The starting design was a helical minibinder of 65 residues, set against a stress-response A/B barrel domain-containing protein from Umbelopsis.

Target sequence: MTVVHVVLVKFKAEVGEAMKQELCNKVVSLKDVIPGIIKASAGKNFSDRSKGFEWGWVFEHTSKKDLDDYAVHPAHQEFVKLLGNYRTDILAFDYEI

Starting binder sequence: SAEARRMRRLARERPVEFFEEGFFDAQEAIEEDSPRGRRIRAAYRRLMRSGSREDLPAFARALFP

In silico complex, binder last:
């Protein structure tokens, strides 16, 4: 069963747009180094119905096991550590297709 | 506490959610110059070395005792 992993984030007030775009580029680049990622995209919200969430990304993983392996993968861990310097809130939503 | 138990359960059952909910706390604690920080770093280093979700519960217990 393919797994869809959706993440939305809010950033600290002092974080500029260039840094937000760079973080999104970095998270998408994990597709190049972590096995089992079918698709990855990230972008800025343009809707006013998003409860203040500004940016997000969507990953498709080949299985729930691959999502769990992604979670503990060192490259993902380094990204999460970096992101933690900039974000205030995170929302995750996962489902199978 | 209930929060600590919840975070430890996430580590066993939902690794991706554990990191997304708990890592900000971990980020500060990993760098803490203290006995607590040393225990957390040891568990984190083991997790990073193995890359295995089997080491996640020990890290969670160190972070959320």
């Amino acid at each position: 069963m393919t797994v869809v992993h959706v993440v939305l984030v809010k950033f600290k007030a002092e974080v500029g747009e260039a840094m937000k775009q760079e973080l999104c580029n970095k998270v998408v680049s994990l597709k190049d180094v972590i096995p089992g990622i079918i698709k990855a995209s990230a972008g800025k919200n343009f809707s006013d119905r998003s409860k203040g969430f500004e940016w997000g990304w969507v990953f498709e993983h080949t299985s729930k096991k691959d999502l769990d392996d992604y979670a503990v993968h060192p490259a993902h861990q380094e990204f999460v550590k970096l992101l933690g310097n900039y974000r205030t809130d995170i929302l995750a939503f996962d489902y199978e297709i | 506490s209930a929060e600590a138990r919840r975070m430890r359960r996430l580590a066993r059952e939902r690794p991706v959610e554990f990191f997304e909910e708990g890592f900000f706390d971990a980020q500060e604690a990993i760098e803490e110059d203290s006995p607590r920080g040393r225990r957390i770093r040891a568990a984190y280093r083991r997790l990073m070395r193995s890359g295995s979700r089997e080491d996640l519960p020990a890290f969670a217990r160190a972070l959320f005792p």

Its second helix made most of the contacts. Binder Pro15, Val16, Phe19, Phe23, Phe24 and Gln27 lay along the largely helical stretch from target Leu67 to Asn85, while binder Glu20 hydrogen-bonded to target His5 on a strand and Arg87 in a loop. Binder Glu17 sat near target Asp94. From the third helix, Met48 rested on target Pro74 and Gln77; from the fourth, Arg53 formed a salt bridge with target Asp68.

Every structure and effect described here came from comparing computed models, not from measurement.

## Variant 1: Y44W

With Y44W, the predicted result was an improvement in binding. Binder Tyr44, in the third helix, had only grazed target Gln77. Tryptophan hydrogen-bonded to that residue and lay against target Lys81, so its larger ring probably bridged a gap. Although binder Glu20 lost its backbone hydrogen bond to target Arg87, this became the current lead.

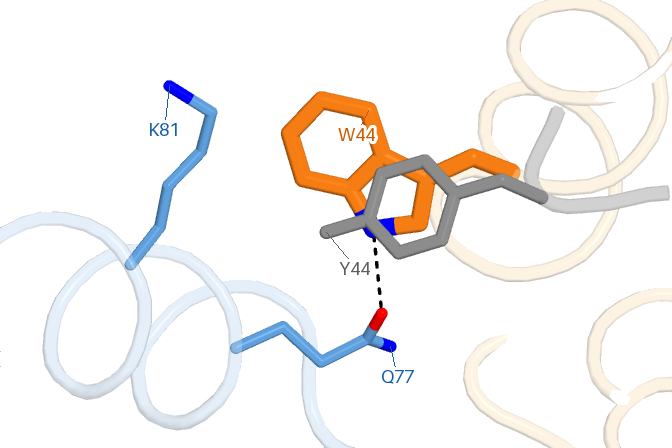
Y44W beside target Gln77 and Lys81, with the old side chain gray, the new one orange and target residues blue. The close-ups each come from a single predicted structure, whose polar contacts are dashed; the description keeps to bonds found in a majority of the models.

## Variant 2: F19W and L47I

The F19W and L47I variant was classed as strongly reducing predicted affinity. Binder Phe19 had touched target Ala71, Val72 and Gln77, and binder Leu47 also met Gln77. No reliable binding arrangement emerged. Tryptophan may have been too bulky, or isoleucine's branch near the backbone awkward, but the two effects could not be separated.

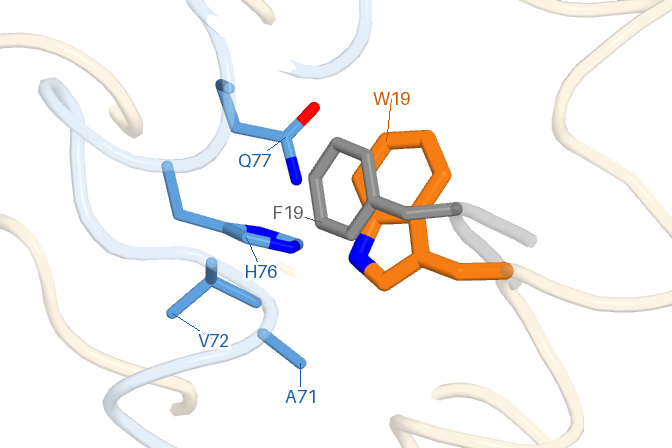
F19W with target Ala71, Val72, His76 and Gln77.

## Variant 3: I30L and M48F

As a result of I30L and M48F, predicted affinity was lost, and the binder sat differently. Binder Ile30 had brushed target Lys81, whereas leucine found no consistent partner. Binder Met48 had covered target Pro74, Gln77 and Glu78; phenylalanine instead met His73, Pro74 and Ala75, with a backbone hydrogen bond to His73. Neither change was kept.

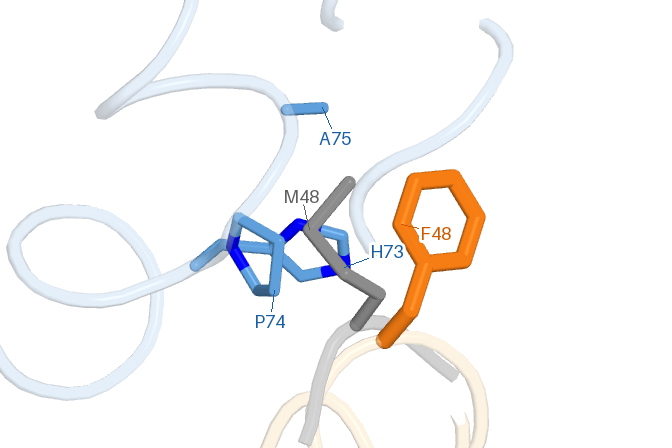
M48F with target His73, Pro74 and Ala75, the old binder laid onto the new pose.

## Variant 4: F24W and Q27L

When F24W and Q27L were present, the modelled hold on the target loosened greatly. Binder Phe24 had leaned on target Gly84 and Arg87, and binder Gln27 had hydrogen-bonded to the backbone of target Lys81. The variant could not be placed with confidence, leaving it open whether the larger ring or the missing amide mattered more.

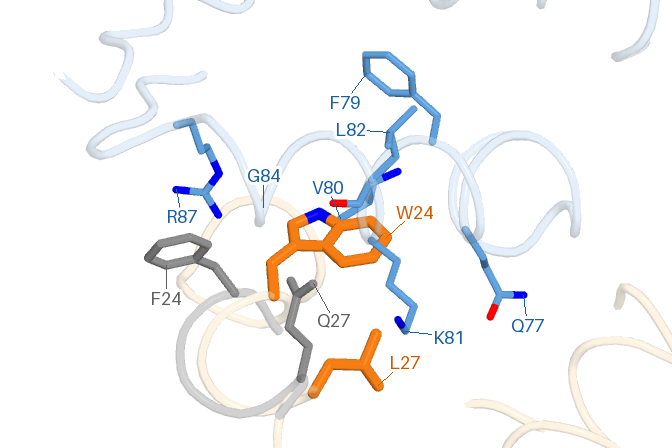
F24W and Q27L laid onto the earlier design's pose, near target Lys81, Gly84 and Arg87.

## Variant 5: Q27T and M48F

Judged against the current lead, the Q27T and M48F variant's predicted hold was far looser. Again there was no trustworthy pose. Threonine is shorter than binder Gln27 and might not have reached the backbone of target Lys81, while phenylalanine replaced the flexible methionine beside target Pro74, Gln77 and Glu78.

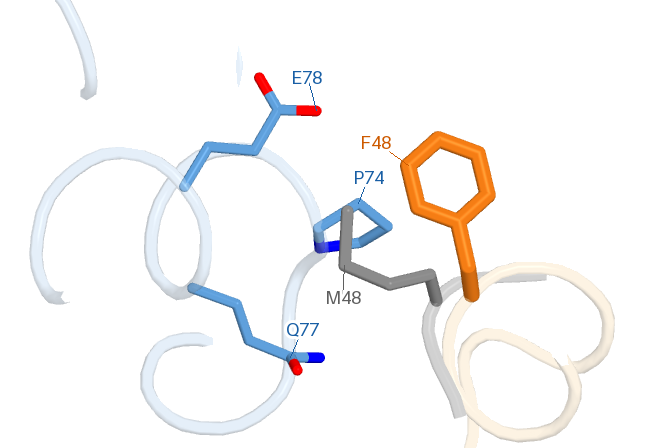
M48F laid onto the earlier design's pose, beside target Pro74, Gln77 and Glu78.

## Variant 6: M48F

M48F, applied alone, yielded a looser predicted binder. The pose shifted, and the ring left methionine's partners Gln77 and Glu78 on the target to meet Val33, His73, Pro74 and Ala75, again with a backbone hydrogen bond to His73. A rigid ring apparently fitted the original site poorly. This could account for variant 3, and suggested that Q27T had deepened the loss in variant 5. The current lead still carried only Y44W.

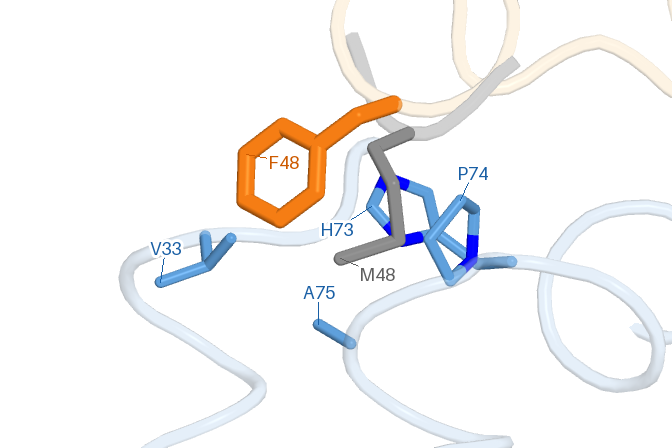
M48F with target Val33, His73, Pro74 and Ala75, the old binder laid onto the new pose.

## Variant 7: E17S and F19V

On taking up E17S and F19V, the binder showed a large improvement in predicted binding. Ser17 had no lasting target contact, but it removed a negative charge from beside target Asp94. Val19 kept target Ala71 and exchanged Val72 and Gln77 for His76 and Val80. Binder Glu20 gained a hydrogen bond and packing with target His76 and recovered its backbone bond to Arg87.

Less repulsion and a closer fit around the smaller valine were both plausible causes, and neither was tested alone. Binder Phe23 and Arg53 lost packing against target Lys81 and Asp68, respectively, yet both changes entered the current lead.

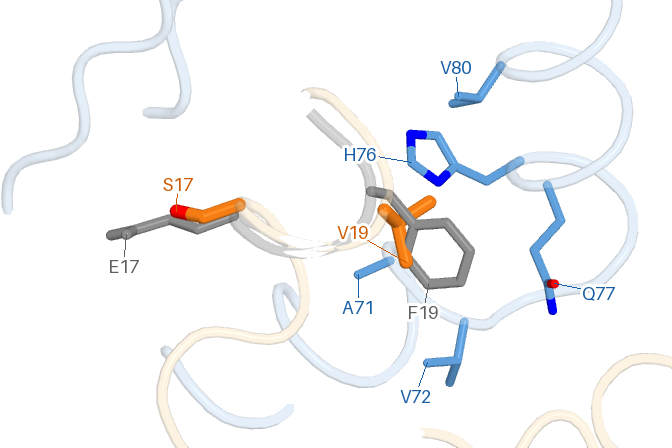
F19V and E17S, with target Ala71, Val72, His76, Gln77 and Val80.

## Variant 8: R14H and I30L

The R14H and I30L pair was classed as affinity-enhancing in the prediction. Binder position 14, in a loop, made no steady target contact as either residue. Leu30 now settled against target Lys81, whose long carbon chain offers a nonpolar surface. Binder Phe23 and Arg53 regained their packing, though a salt bridge from binder Glu31 to target Lys81 disappeared. Leucine was the more visible contributor, but an indirect effect of His14 remained possible. Both were carried forward.

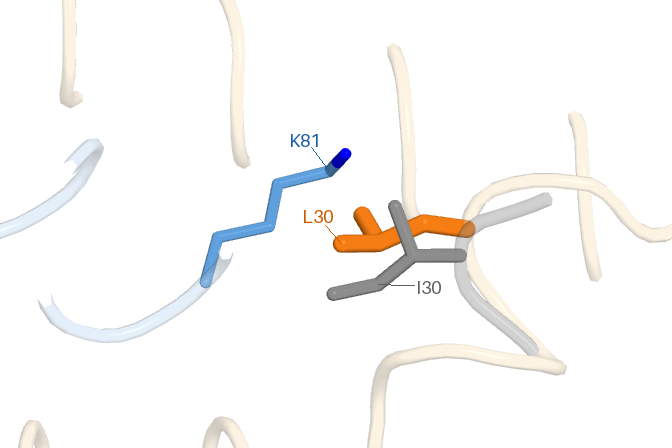
I30L beside target Lys81.

## Variant 9: L47F and M48L

With L47F and M48L, predicted affinity fell. Both third-helix positions kept their partners, and Phe47 even added a backbone hydrogen bond to target Gln77. Elsewhere, binder Val19 traded target Ala71 for His76, binder Trp44 gained target Glu78, and the packing just regained by binder Phe23 and Arg53 was lost. The pair may have nudged the other helices out of their fit, and it was dropped.

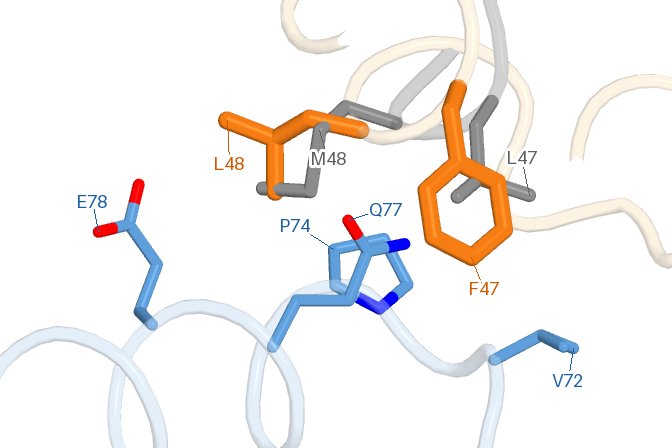
M48L and L47F with target Val72, Pro74, Gln77 and Glu78.

## Variant 10: Q27L

With Q27L present, the modelled hold stayed about the same. Binder Gln27 had hydrogen-bonded to target Asn85 and the Lys81 backbone. Leucine gave up both bonds but packed against target Lys81 and Gly84, while binder Val19 picked up target Val80. Nonpolar contact seemingly compensated. This cast suspicion on F24W in variant 4, although the background had since changed. The current lead kept glutamine.

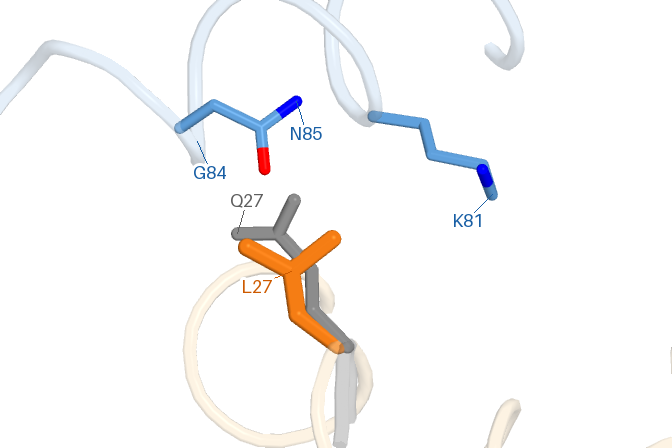
Q27L with target Lys81, Gly84 and Asn85.

## Variant 11: V16G and F23P

Compared with the current lead, the V16G and F23P variant had a far looser predicted hold, and no dependable pose. Binder Val16 had covered target His5, Leu67 and Ala71, and binder Phe23 had covered target Gln77, Val80 and Lys81. Both changes removed nonpolar surface, and since glycine and proline tend to destabilize helices, the main binding helix itself may have suffered.

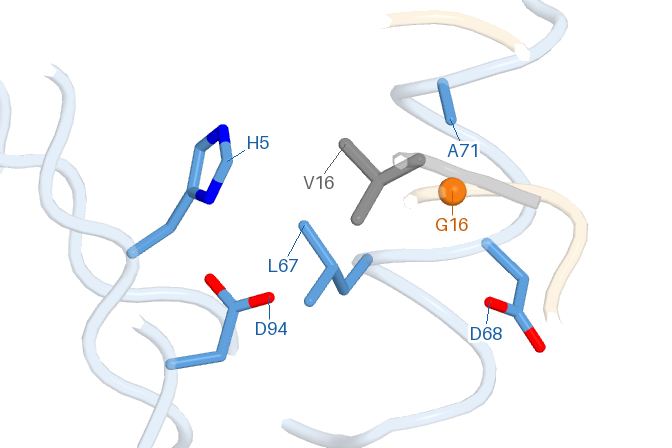
V16G near target His5, Leu67 and Ala71.

## Variant 12: P15Q and L30V

Applied together, P15Q and L30V yielded a far looser predicted binder, whose placement was uncertain. Binder Pro15 had rested on target Asp68, and binder Leu30 on target Lys81. Proline often suits the start of a helix, and valine has less reach than leucine, so either end of the second helix could have been responsible.

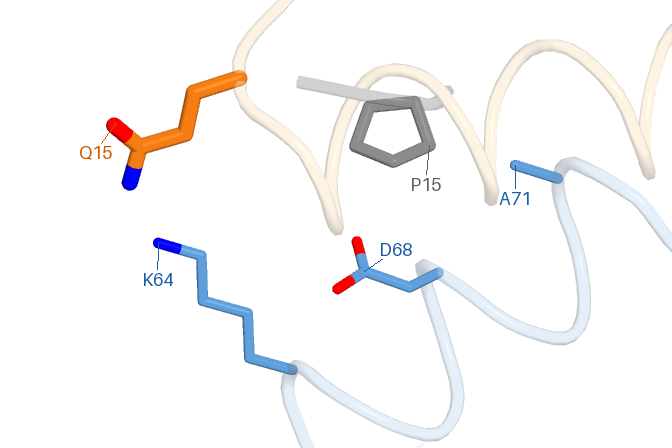
P15Q laid onto the earlier design's pose, near target Lys64, Asp68 and Ala71.

## Variant 13: L47G

When the binder took on L47G, the predicted result was a large loss of binding. Leu47 had packed against target Val72 and Gln77; glycine scarcely reached Gln77. Hydrogen bonds from binder Trp44 to target Gln77 and from binder Gln27 to target Asn85 also vanished. Leucine therefore probably supported the surrounding interface as well as filling its own site.

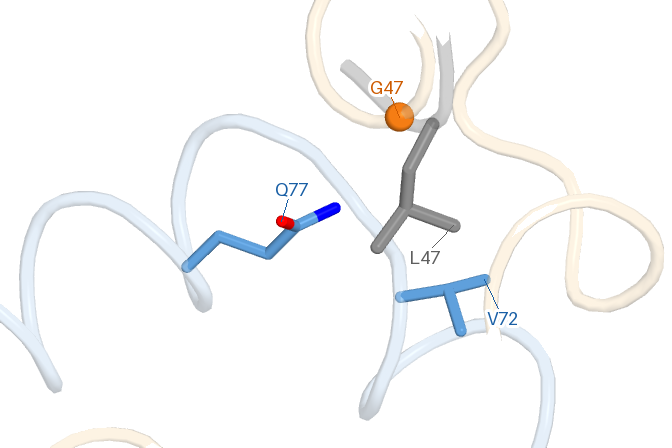
L47G with target Val72 and Gln77.

## Variant 14: E20G and R53L

The E20G and R53L variant was classed as sharply lowering predicted affinity, and no convincing complex formed. Binder Glu20 had hydrogen-bonded to target His5 and His76, and binder Arg53 had paired with target Asp68. Neither replacement could make those side-chain bonds, so two polar anchors went at once, with their separate shares unknown.

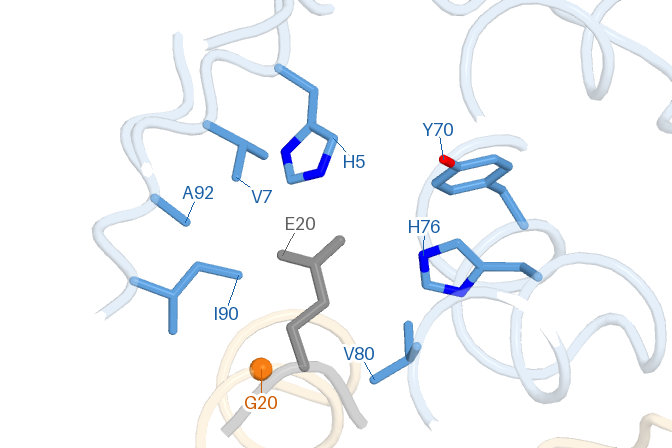
E20G near target His5, His76 and Ile90.

## Variant 15: F23L and L30I

As a result of F23L and L30I, predicted affinity was neither clearly gained nor lost. Binder Leu23 kept target Gln77 and Val80, but neither it nor Ile30 held on to target Lys81, and binder Gln27 lost its bond to target Asn85. The contacts did not explain why these losses cost so little. The current lead was retained.

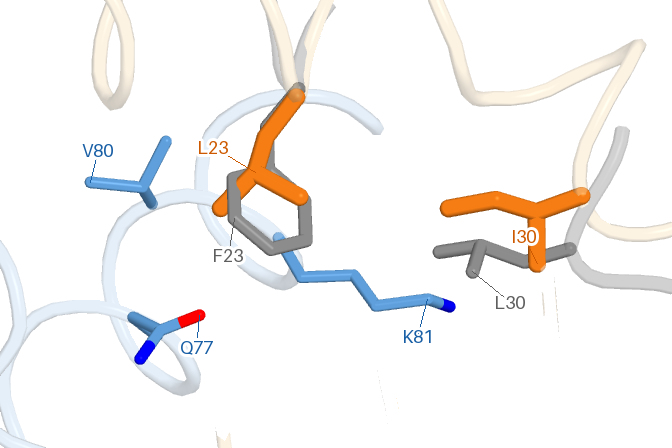
F23L and L30I with target Gln77, Val80 and Lys81.

## Variant 16: E20D and F24D

With E20D and F24D in place, the predicted hold loosened greatly. Binder Asp20 kept the backbone bond to target Arg87 and touched Ile90, but lost both histidine hydrogen bonds, probably because it is one carbon shorter than glutamate. Binder Asp24 replaced aromatic packing on target Arg87 with a salt bridge. Neither that bridge nor a new contact between binder Val19 and target Val80 rescued the pair.

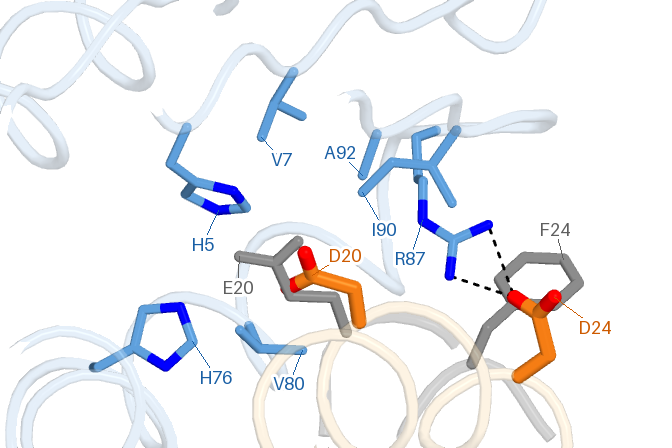
E20D and F24D with target His5, His76, Arg87 and Ile90.

## The final design

The best design was variant 8, carrying R14H, E17S, F19V, I30L and Y44W. Its interface was modelled with confidence, and its predicted binding was far better than the start's.

Final binder sequence: SAEARRMRRLAREHPVSFVEEGFFDAQEALEEDSPRGRRIRAAWRRLMRSGSREDLPAFARALFP

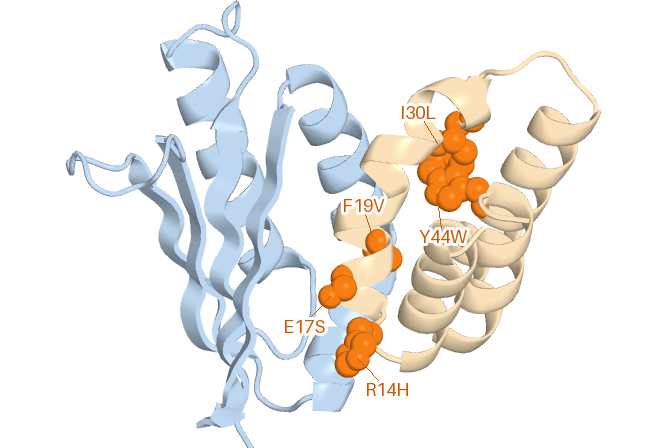
The final complex, with the target pale blue, the binder pale orange and side chains that differ from the start as orange spheres.

## What this target wanted

The predictions favored nonpolar cover along the target's helical face: binder Val16 and a small Val19 near target Ala71, Phe23 or leucine over target Val80, and Phe24 against target Arg87. From the third helix, they favored Trp44, Leu47 and a flexible Met48 around target Gln77. The clearest single-change evidence concerned these three positions.

The favored polar anchors were a full-length Glu20 reaching target His5 and His76, and Arg53 opposite target Asp68, though both were altered only in paired changes. Binder position 27 accepted glutamine or leucine, and Leu30 added a seemingly dispensable contact with target Lys81.

The models argued against phenylalanine at binder position 48 and glycine at 47. Less certainly, they disfavored an acidic side chain facing target Asp94, tryptophan at binder positions 19 or 24, aspartate at 20 or 24, and glycine or proline replacing the second helix's contact residues.